# Fitting an antibody to a charged helical face of a LuxR family regulator

A protein surface crowded with arginine, lysine and glutamate poses an awkward chemical problem. Water already suits those side chains, so a binder must repay whatever water it displaces while also fitting the uncharged groups between them. The site here was such a surface, mostly helical, on a LuxR family transcriptional regulator from Rubrobacter taiwanensis, and the binder was an antibody Fv.

Target sequence: MSTEQALEYALSEEEPPPPPEPRRAPDYLTRREREVATLAAQGFTNHRIAAELSISEYTVANHLRSILKKLGLRSRAQIPSRL

Starting design: VH: QVQLVQSGAEVKKPGASVKVSCKASGYNFTKHYLHWVRQAPGQGLEWMGWISPNGSETNFAQIFQGRVTLTRDTSISTAYMDLNRLKSDDTAVYYCARLGDDFENNFPLGMDVWGAGTTVTVSS VL: DIQMTQSPSSLSASVGDRVTITCQASQDIGENVNWYQQQPGKAPKLLIYDADTLHTGVPSRFSGSGSGTDFTFTISSLQPEDIGTYYCQQNYEIPTFGGGTKLEIK

Computed backbone of the complex, before any changes:
């Protein structure tokens, strides 16, 4: 790293981070939430999603609640419109 | 009124088994998960396991795997927790608890109704 | 399993005080946290689910907040009947409880 590059880093580091952009749905879902949301958007039942991901239907239901809350949706049928 | 009524206190010797019952009333027994949670004297809450609404699935904390069995009898709205090979550190109050559900979306809402607890004492 | 580290383990406060209890999850669990109160000699009682949603019939002095790994439970103005032990609990996967916070009234 050259002296000019070090100075540019220092100047850029003093620049306040830009305000966070509104997160897009795929970007702020956890990895597991994205997997569940993708399968739900394809019309899979909780039972099938659980089998595909090797988790319980209990866990699938918890993830769907979080997904709908993060996406601002009232039902899983709306998930395809926000992916 | 939604209630979970548990069986009475038990005194057991090490190596024995115990079966605690949890009778539900005032709601549709077949629509809710039931959880079992225990609390040793002076200690915090320890989750043991759940049984699914239709009884087809169970899940357990690792330390109880192989020792606990959860069942339910929908004809009498009653769930059971069987714990075998009892040890003195299994002395605790054992609770059953209903998982609340958002009927419209079938989402879990926390353990919203609890039994009063069943004291199990394991002593030599 | 997801560990829930609850603090403090105990506290003592006066009627009218603002009380804050925290829980930290060992991984990102979104908003999948519930809060329970256990008064002495009684079964636990659900106060808050989904991090910030008050259960039906729970007084508005109780509140919750947080997302990801850091969660806060607050009593805005402590009342004598709020004595007891408070537990956080995650339901992102296999449920686990925090160690509890014993709240005493001075």

Every structure and verdict below came from prediction, and no affinity was measured. Heavy and light chain residues carry the prefixes H: and L:, target residues have none, and numbering runs sequentially along each chain.

At the start, H:Tyr33, H:His35 and H:Trp50 helped surround Tyr58, H:Phe107 lay against Leu64, Arg65 and Leu68, and acidic light chain residues faced Arg65 and Lys69. A script chose the swaps, making each on the best design so far, the incumbent.

## Trial 1: H:E57R

H:Glu57, in CDR-H2, sat close to the like charge of the target's own Glu57. The H:E57R variant looked like a worse binder than the incumbent in the prediction and was dropped.

Reversing the charge might have been expected to relieve repulsion, but the variant could not be placed on the target with confidence, leaving no reliable contacts to explain the result.

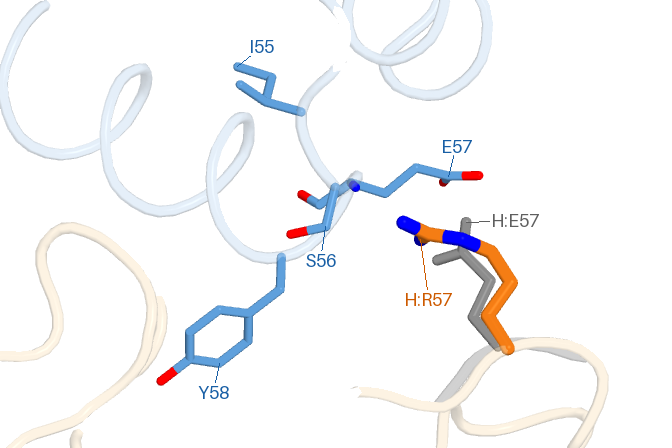
H:E57R overlaid on the earlier pose near Ile55, Ser56, Glu57 and Tyr58, with the old side chain gray, the new one orange and target residues blue. These views use one predicted model apiece and draw its polar contacts as dashes; the text goes by what most predictions agree on, which may be fewer bonds.

## Trial 2: L:P95F

L:Pro95, in CDR-L3, rested against Tyr58. It seemed from the model that L:P95F bound about as strongly as the incumbent, so proline stayed.

Phenylalanine also met Tyr58, and H:Pro108 gained contact with that ring while H:His35 lost it. The extra bulk apparently rearranged the packing without improving it.

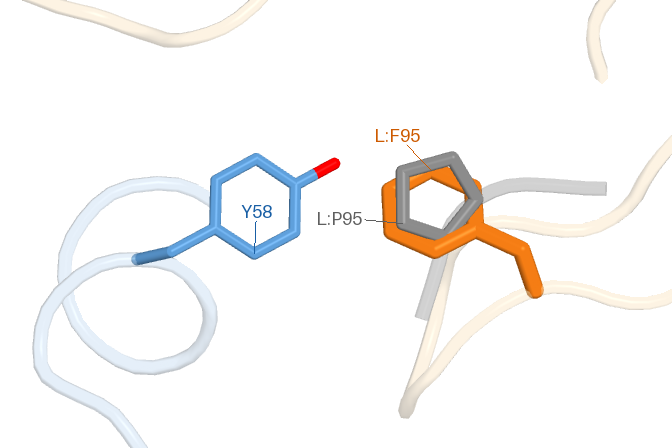
L:P95F beside the target's Tyr58.

## Trial 3: H:N105Y

H:Asn105, in CDR-H3, only grazed Arg74 and Ser75. The prediction was that H:N105Y would probably improve binding, and the variant became the incumbent.

Tyrosine packed against Arg74, plausibly because a broad aromatic ring complements arginine's flat guanidinium and long stem. Other shifts may have contributed: H:His35 hydrogen-bonded to Tyr58, L:Asn32 did so to Ser66, and L:Glu31 moved its salt bridge from Lys69 to Lys70.

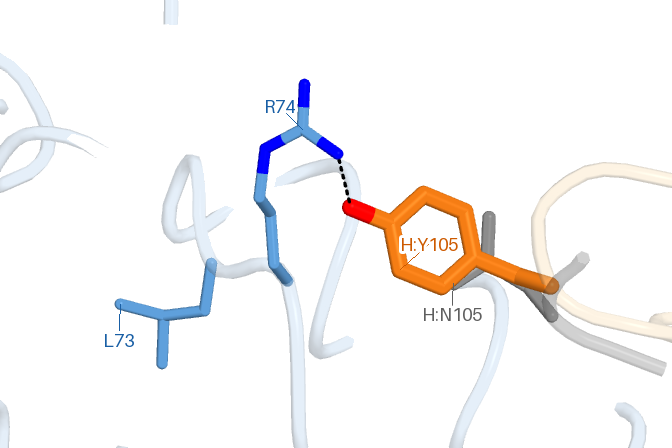
H:N105Y near Leu73 and Arg74, with the old binder overlaid on the new pose.

## Trial 4: H:L99D

H:Leu99, at the base of CDR-H3, packed against Tyr58. Swapping it for aspartate tightened the predicted grip, and H:L99D was carried forward.

Aspartate kept the packing and added a hydrogen bond to Tyr58, while L:Asn91 let go of that residue and H:Asp102 settled against Arg65. A compact carboxylate may have suited both the tyrosine's hydroxyl and the positive charge of the surrounding face.

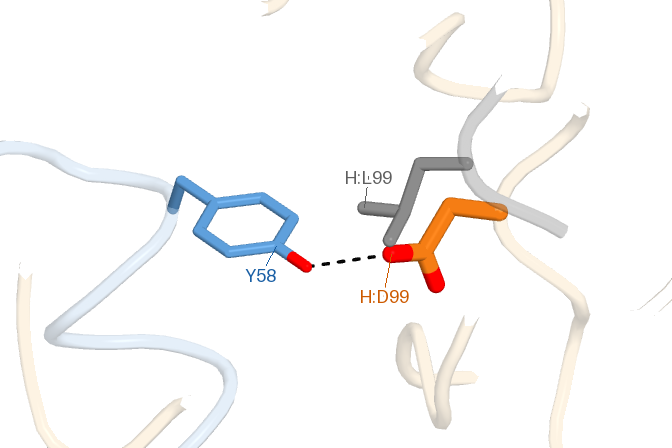
H:L99D beside the target's Tyr58.

## Trial 5: L:Y92R

L:Tyr92, in CDR-L3, lay across Thr30, Arg32 and His63, hydrogen-bonding to Thr30 and, through backbone, to His63. In the model, L:Y92R appeared to leave the antibody worse at binding, and it was discarded.

Arginine formed a salt bridge with Glu33 and hydrogen bonds to Thr30, His63 and Ser66. However, it no longer packed on Thr30 or Arg32, and H:Asp99 lost Tyr58. The new polar links evidently could not replace the ring's fit.

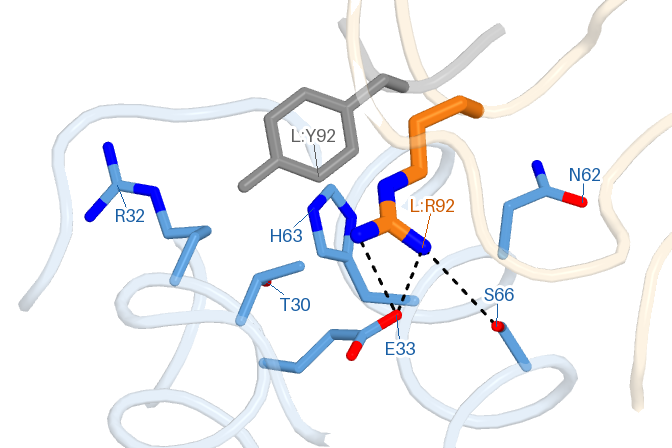
L:Y92R among Thr30, Arg32, Glu33, Asn62, His63 and Ser66.

## Trial 6: H:D99N

H:Asp99 packed against Tyr58 and hydrogen-bonded to it. Set against the incumbent, H:D99N was a weaker predicted binder, so aspartate remained.

Asparagine preserved both interactions, although H:Asp102 slipped off Arg65. Because the two side chains are nearly the same shape, the comparison suggested that the negative charge itself mattered.

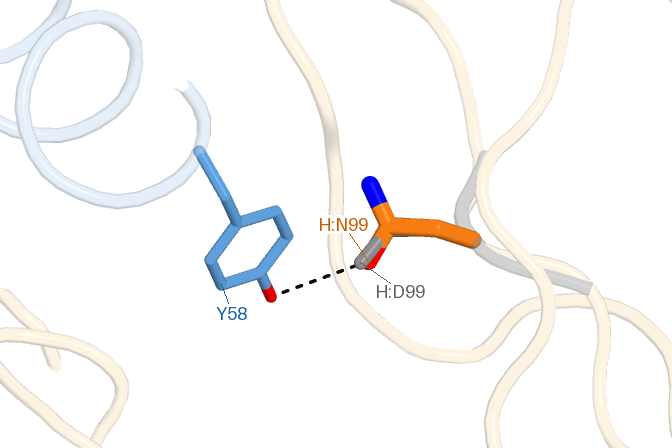
H:D99N beside Tyr58, with the old binder overlaid on the new pose.

## Trial 7: L:D52Y

L:Asp52, in CDR-L2, formed a salt bridge with Lys69. In the prediction, L:D52Y looked like neither a better nor a worse binder, and the incumbent stood.

Tyrosine found no lasting contact, while H:Glu104 picked up a salt bridge with Arg74. Either the Lys69 pairing was worth little, as is common for exposed charges, or the new pair offset its loss.

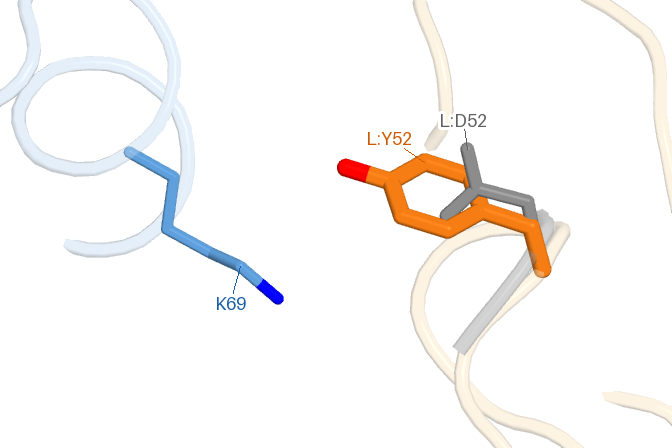
L:D52Y near the target's Lys69.

## Trial 8: L:Y92N

L:Tyr92 still covered Thr30, Arg32 and His63. The L:Y92N variant seemed, as modelled, to bind far less strongly than the incumbent and was rejected.

Asparagine retained only the backbone hydrogen bond to His63. Together with the arginine result, this implied that the patch favored a broad ring, and that a short side chain left too much of it uncovered.

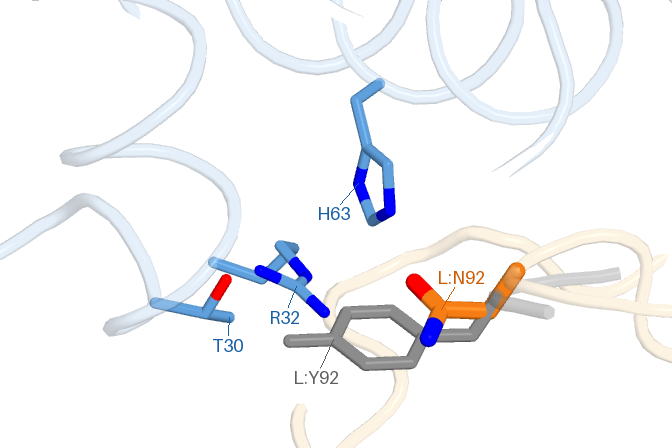
L:Y92N beside Thr30, Arg32 and His63.

## Trial 9: L:G30A

L:Gly30, in CDR-L1, made only glancing contact with Thr30 and Lys70. The model indicated that L:G30A would probably compromise binding severely, so glycine was kept.

Alanine merely brushed Glu33 and Lys70, while L:Asn32 lost Ser66 and H:Asp102 lost Arg65. The contacts hardly explained so large an effect. Perhaps the loop needed a backbone shape that glycine adopts more easily.

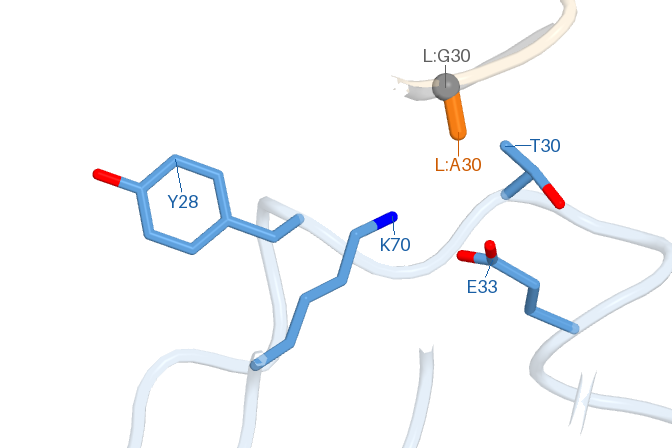
L:G30A near Tyr28, Thr30, Glu33 and Lys70.

## Trial 10: H:N106Y

H:Asn106, in CDR-H3, had no persistent contact with the target. Replacing it with tyrosine loosened the predicted grip, and the swap was left behind.

The ring found no partner either, and H:Asp102 came away from Arg65. An indirect effect on the loop was possible, but the cause was unclear.

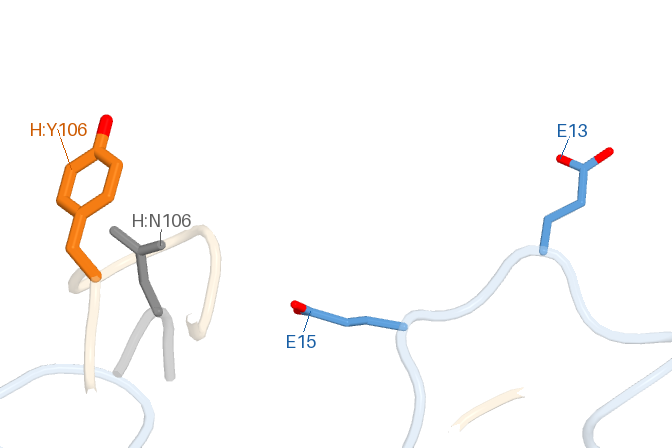
H:N106Y with the target's Glu13 and Glu15.

## Trial 11: L:N32L

L:Asn32, in CDR-L1, hydrogen-bonded to Ser66. In this model, L:N32L appeared to leave the antibody better at binding, making it the new incumbent.

Leucine gave up the hydrogen bond and packed against Asn62 and Ser66, and L:Asn91 also gained packing on Asn62. Even polar residues offer surface for close contact, and filling the space here was probably worth more than a bond that water could also supply.

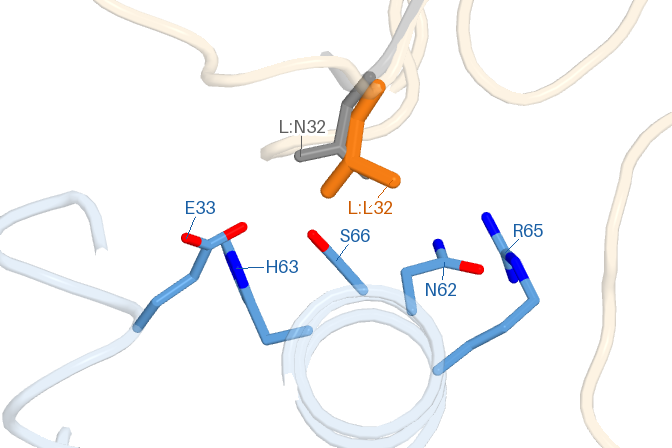
L:N32L among Glu33, Asn62, His63, Arg65 and Ser66.

## Trial 12: L:N91H

L:Asn91, in CDR-L3, packed on Asn62 and made a backbone hydrogen bond to it. Compared with the incumbent, L:N91H was computed to be a weaker binder and was not kept.

Histidine preserved those contacts and added a hydrogen bond to Arg65, so the contacts did not account for the decline. The larger ring may have been a strained fit.

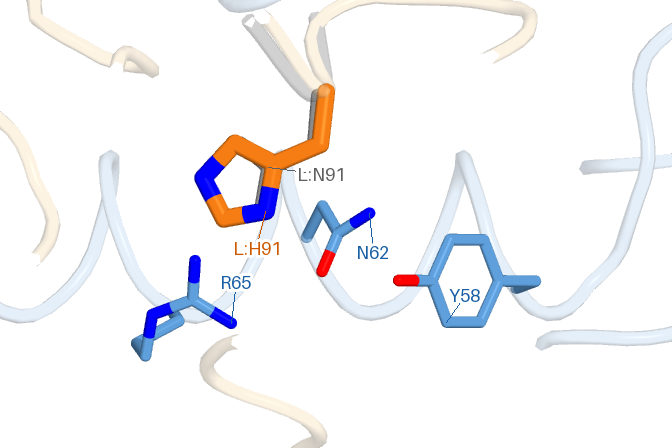
L:N91H beside Tyr58, Asn62 and Arg65.

## Trial 13: H:D99L

This swap restored the original leucine where H:Asp99 packed on and hydrogen-bonded to Tyr58. The H:D99L variant looked like a far worse binder in the prediction, and aspartate stayed.

Leucine offered only packing. L:Asn91 returned to Tyr58 at the expense of its packing on Asn62, and L:Leu32 lost Ser66. Aspartate may therefore also have helped keep the light chain seated along the helix.

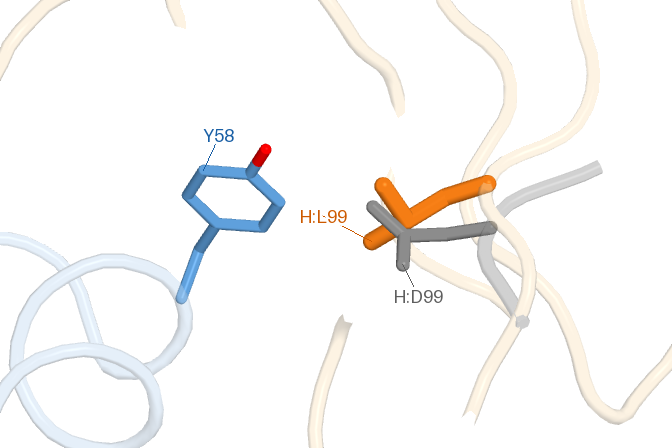
H:D99L beside the target's Tyr58.

## Trial 14: H:P108V

H:Pro108, in CDR-H3, packed against Tyr58 and Ala61 and made a backbone hydrogen bond to Arg65. It seemed from the model that H:P108V bound far less strongly, so the incumbent held.

Valine kept the Tyr58 and Arg65 contacts but lost Ala61. Proline probably supplied both a snug fit against that small residue and a rigid backbone next to H:Phe107.

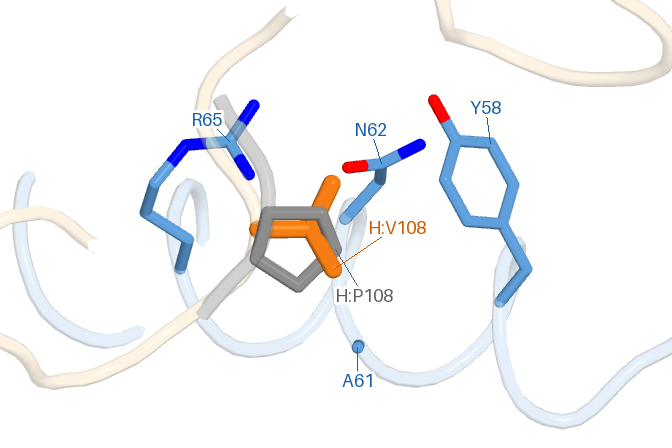
H:P108V among Tyr58, Ala61, Asn62 and Arg65.

## Trial 15: H:E104Y

H:Glu104, in CDR-H3, had no stable partner in the incumbent. The prediction was that H:E104Y would probably leave binding much as it was, and it was not adopted.

The pose shifted, with tyrosine skimming Ala10, Leu11, Pro16 and Pro17 while H:Phe107 lost Leu64 and Leu68. Any gain outside the main site may have been cancelled within it.

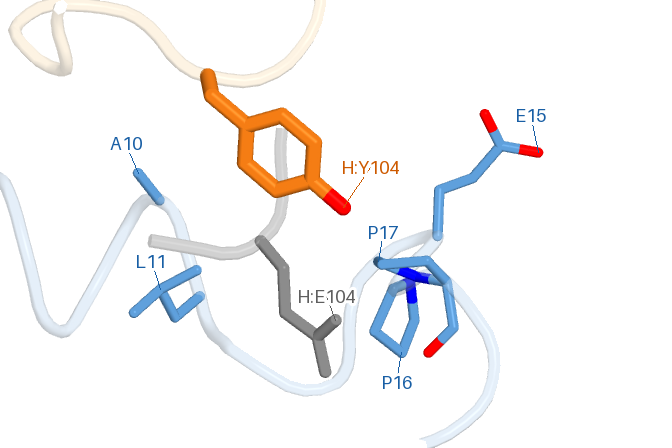
H:E104Y near Ala10, Leu11, Glu15, Pro16 and Pro17, with the old binder overlaid on the new pose.

## Trial 16: H:D99Y

Here tyrosine replaced H:Asp99, the packing and hydrogen-bonding partner of Tyr58. The swap loosened the predicted grip and was set aside.

Tyrosine packed on Tyr58 and hydrogen-bonded to Asn62 and Arg65, but H:Pro108 lost Tyr58 and Ala61, and H:Phe107 lost Leu64. The ring apparently crowded its neighbours and, like leucine and asparagine, lacked the negative charge.

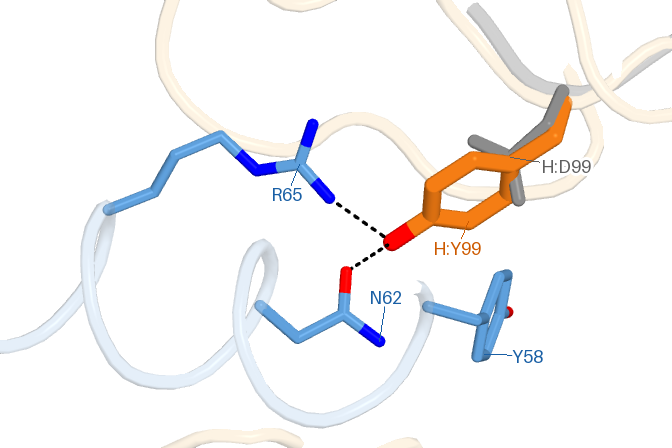
H:D99Y among Tyr58, Asn62 and Arg65.

## What this target wants from a binder

The best design overall combined H:N105Y, H:L99D and L:N32L. Its interface was modelled with confidence, and it was predicted to bind far better than the starting antibody.

Final design: VH: QVQLVQSGAEVKKPGASVKVSCKASGYNFTKHYLHWVRQAPGQGLEWMGWISPNGSETNFAQIFQGRVTLTRDTSISTAYMDLNRLKSDDTAVYYCARDGDDFEYNFPLGMDVWGAGTTVTVSS VL: DIQMTQSPSSLSASVGDRVTITCQASQDIGELVNWYQQQPGKAPKLLIYDADTLHTGVPSRFSGSGSGTDFTFTISSLQPEDIGTYYCQQNYEIPTFGGGTKLEIK

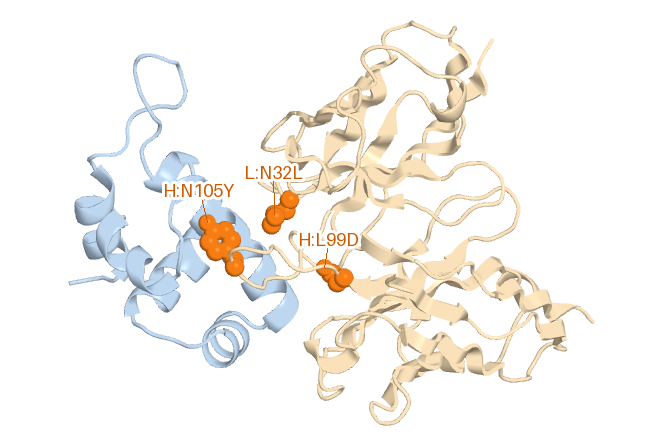
The whole final complex, with the target pale blue, the binder pale orange and the side chains changed from the start as orange spheres.

The predictions favored enclosing Tyr58 with H:Tyr33, H:His35 and H:Trp50, though these were never varied, and giving it a small acidic partner at H:99. Along the helix, they favored proline at H:108 against Ala61, leucine at L:32 against Asn62 and Ser66, and asparagine over histidine at L:91. H:Phe107, also never varied, covered Ala61, Leu64, Arg65 and Leu68, while L:Asp50 paired with Arg65. Tyrosines suited both flanks, with H:105 on Leu68 and Arg74 and L:92 on Thr30, Arg32 and His63.

The predictions argued against neutral residues at H:99, replacing the ring at L:92 or the glycine at L:30, and putting arginine at H:57. Added aromatic bulk brought nothing at L:52, L:95 or H:104 and was unfavorable at H:106. Above all, they favored close packing, even against polar residues, over extra hydrogen bonds or salt bridges that disturbed the existing fit.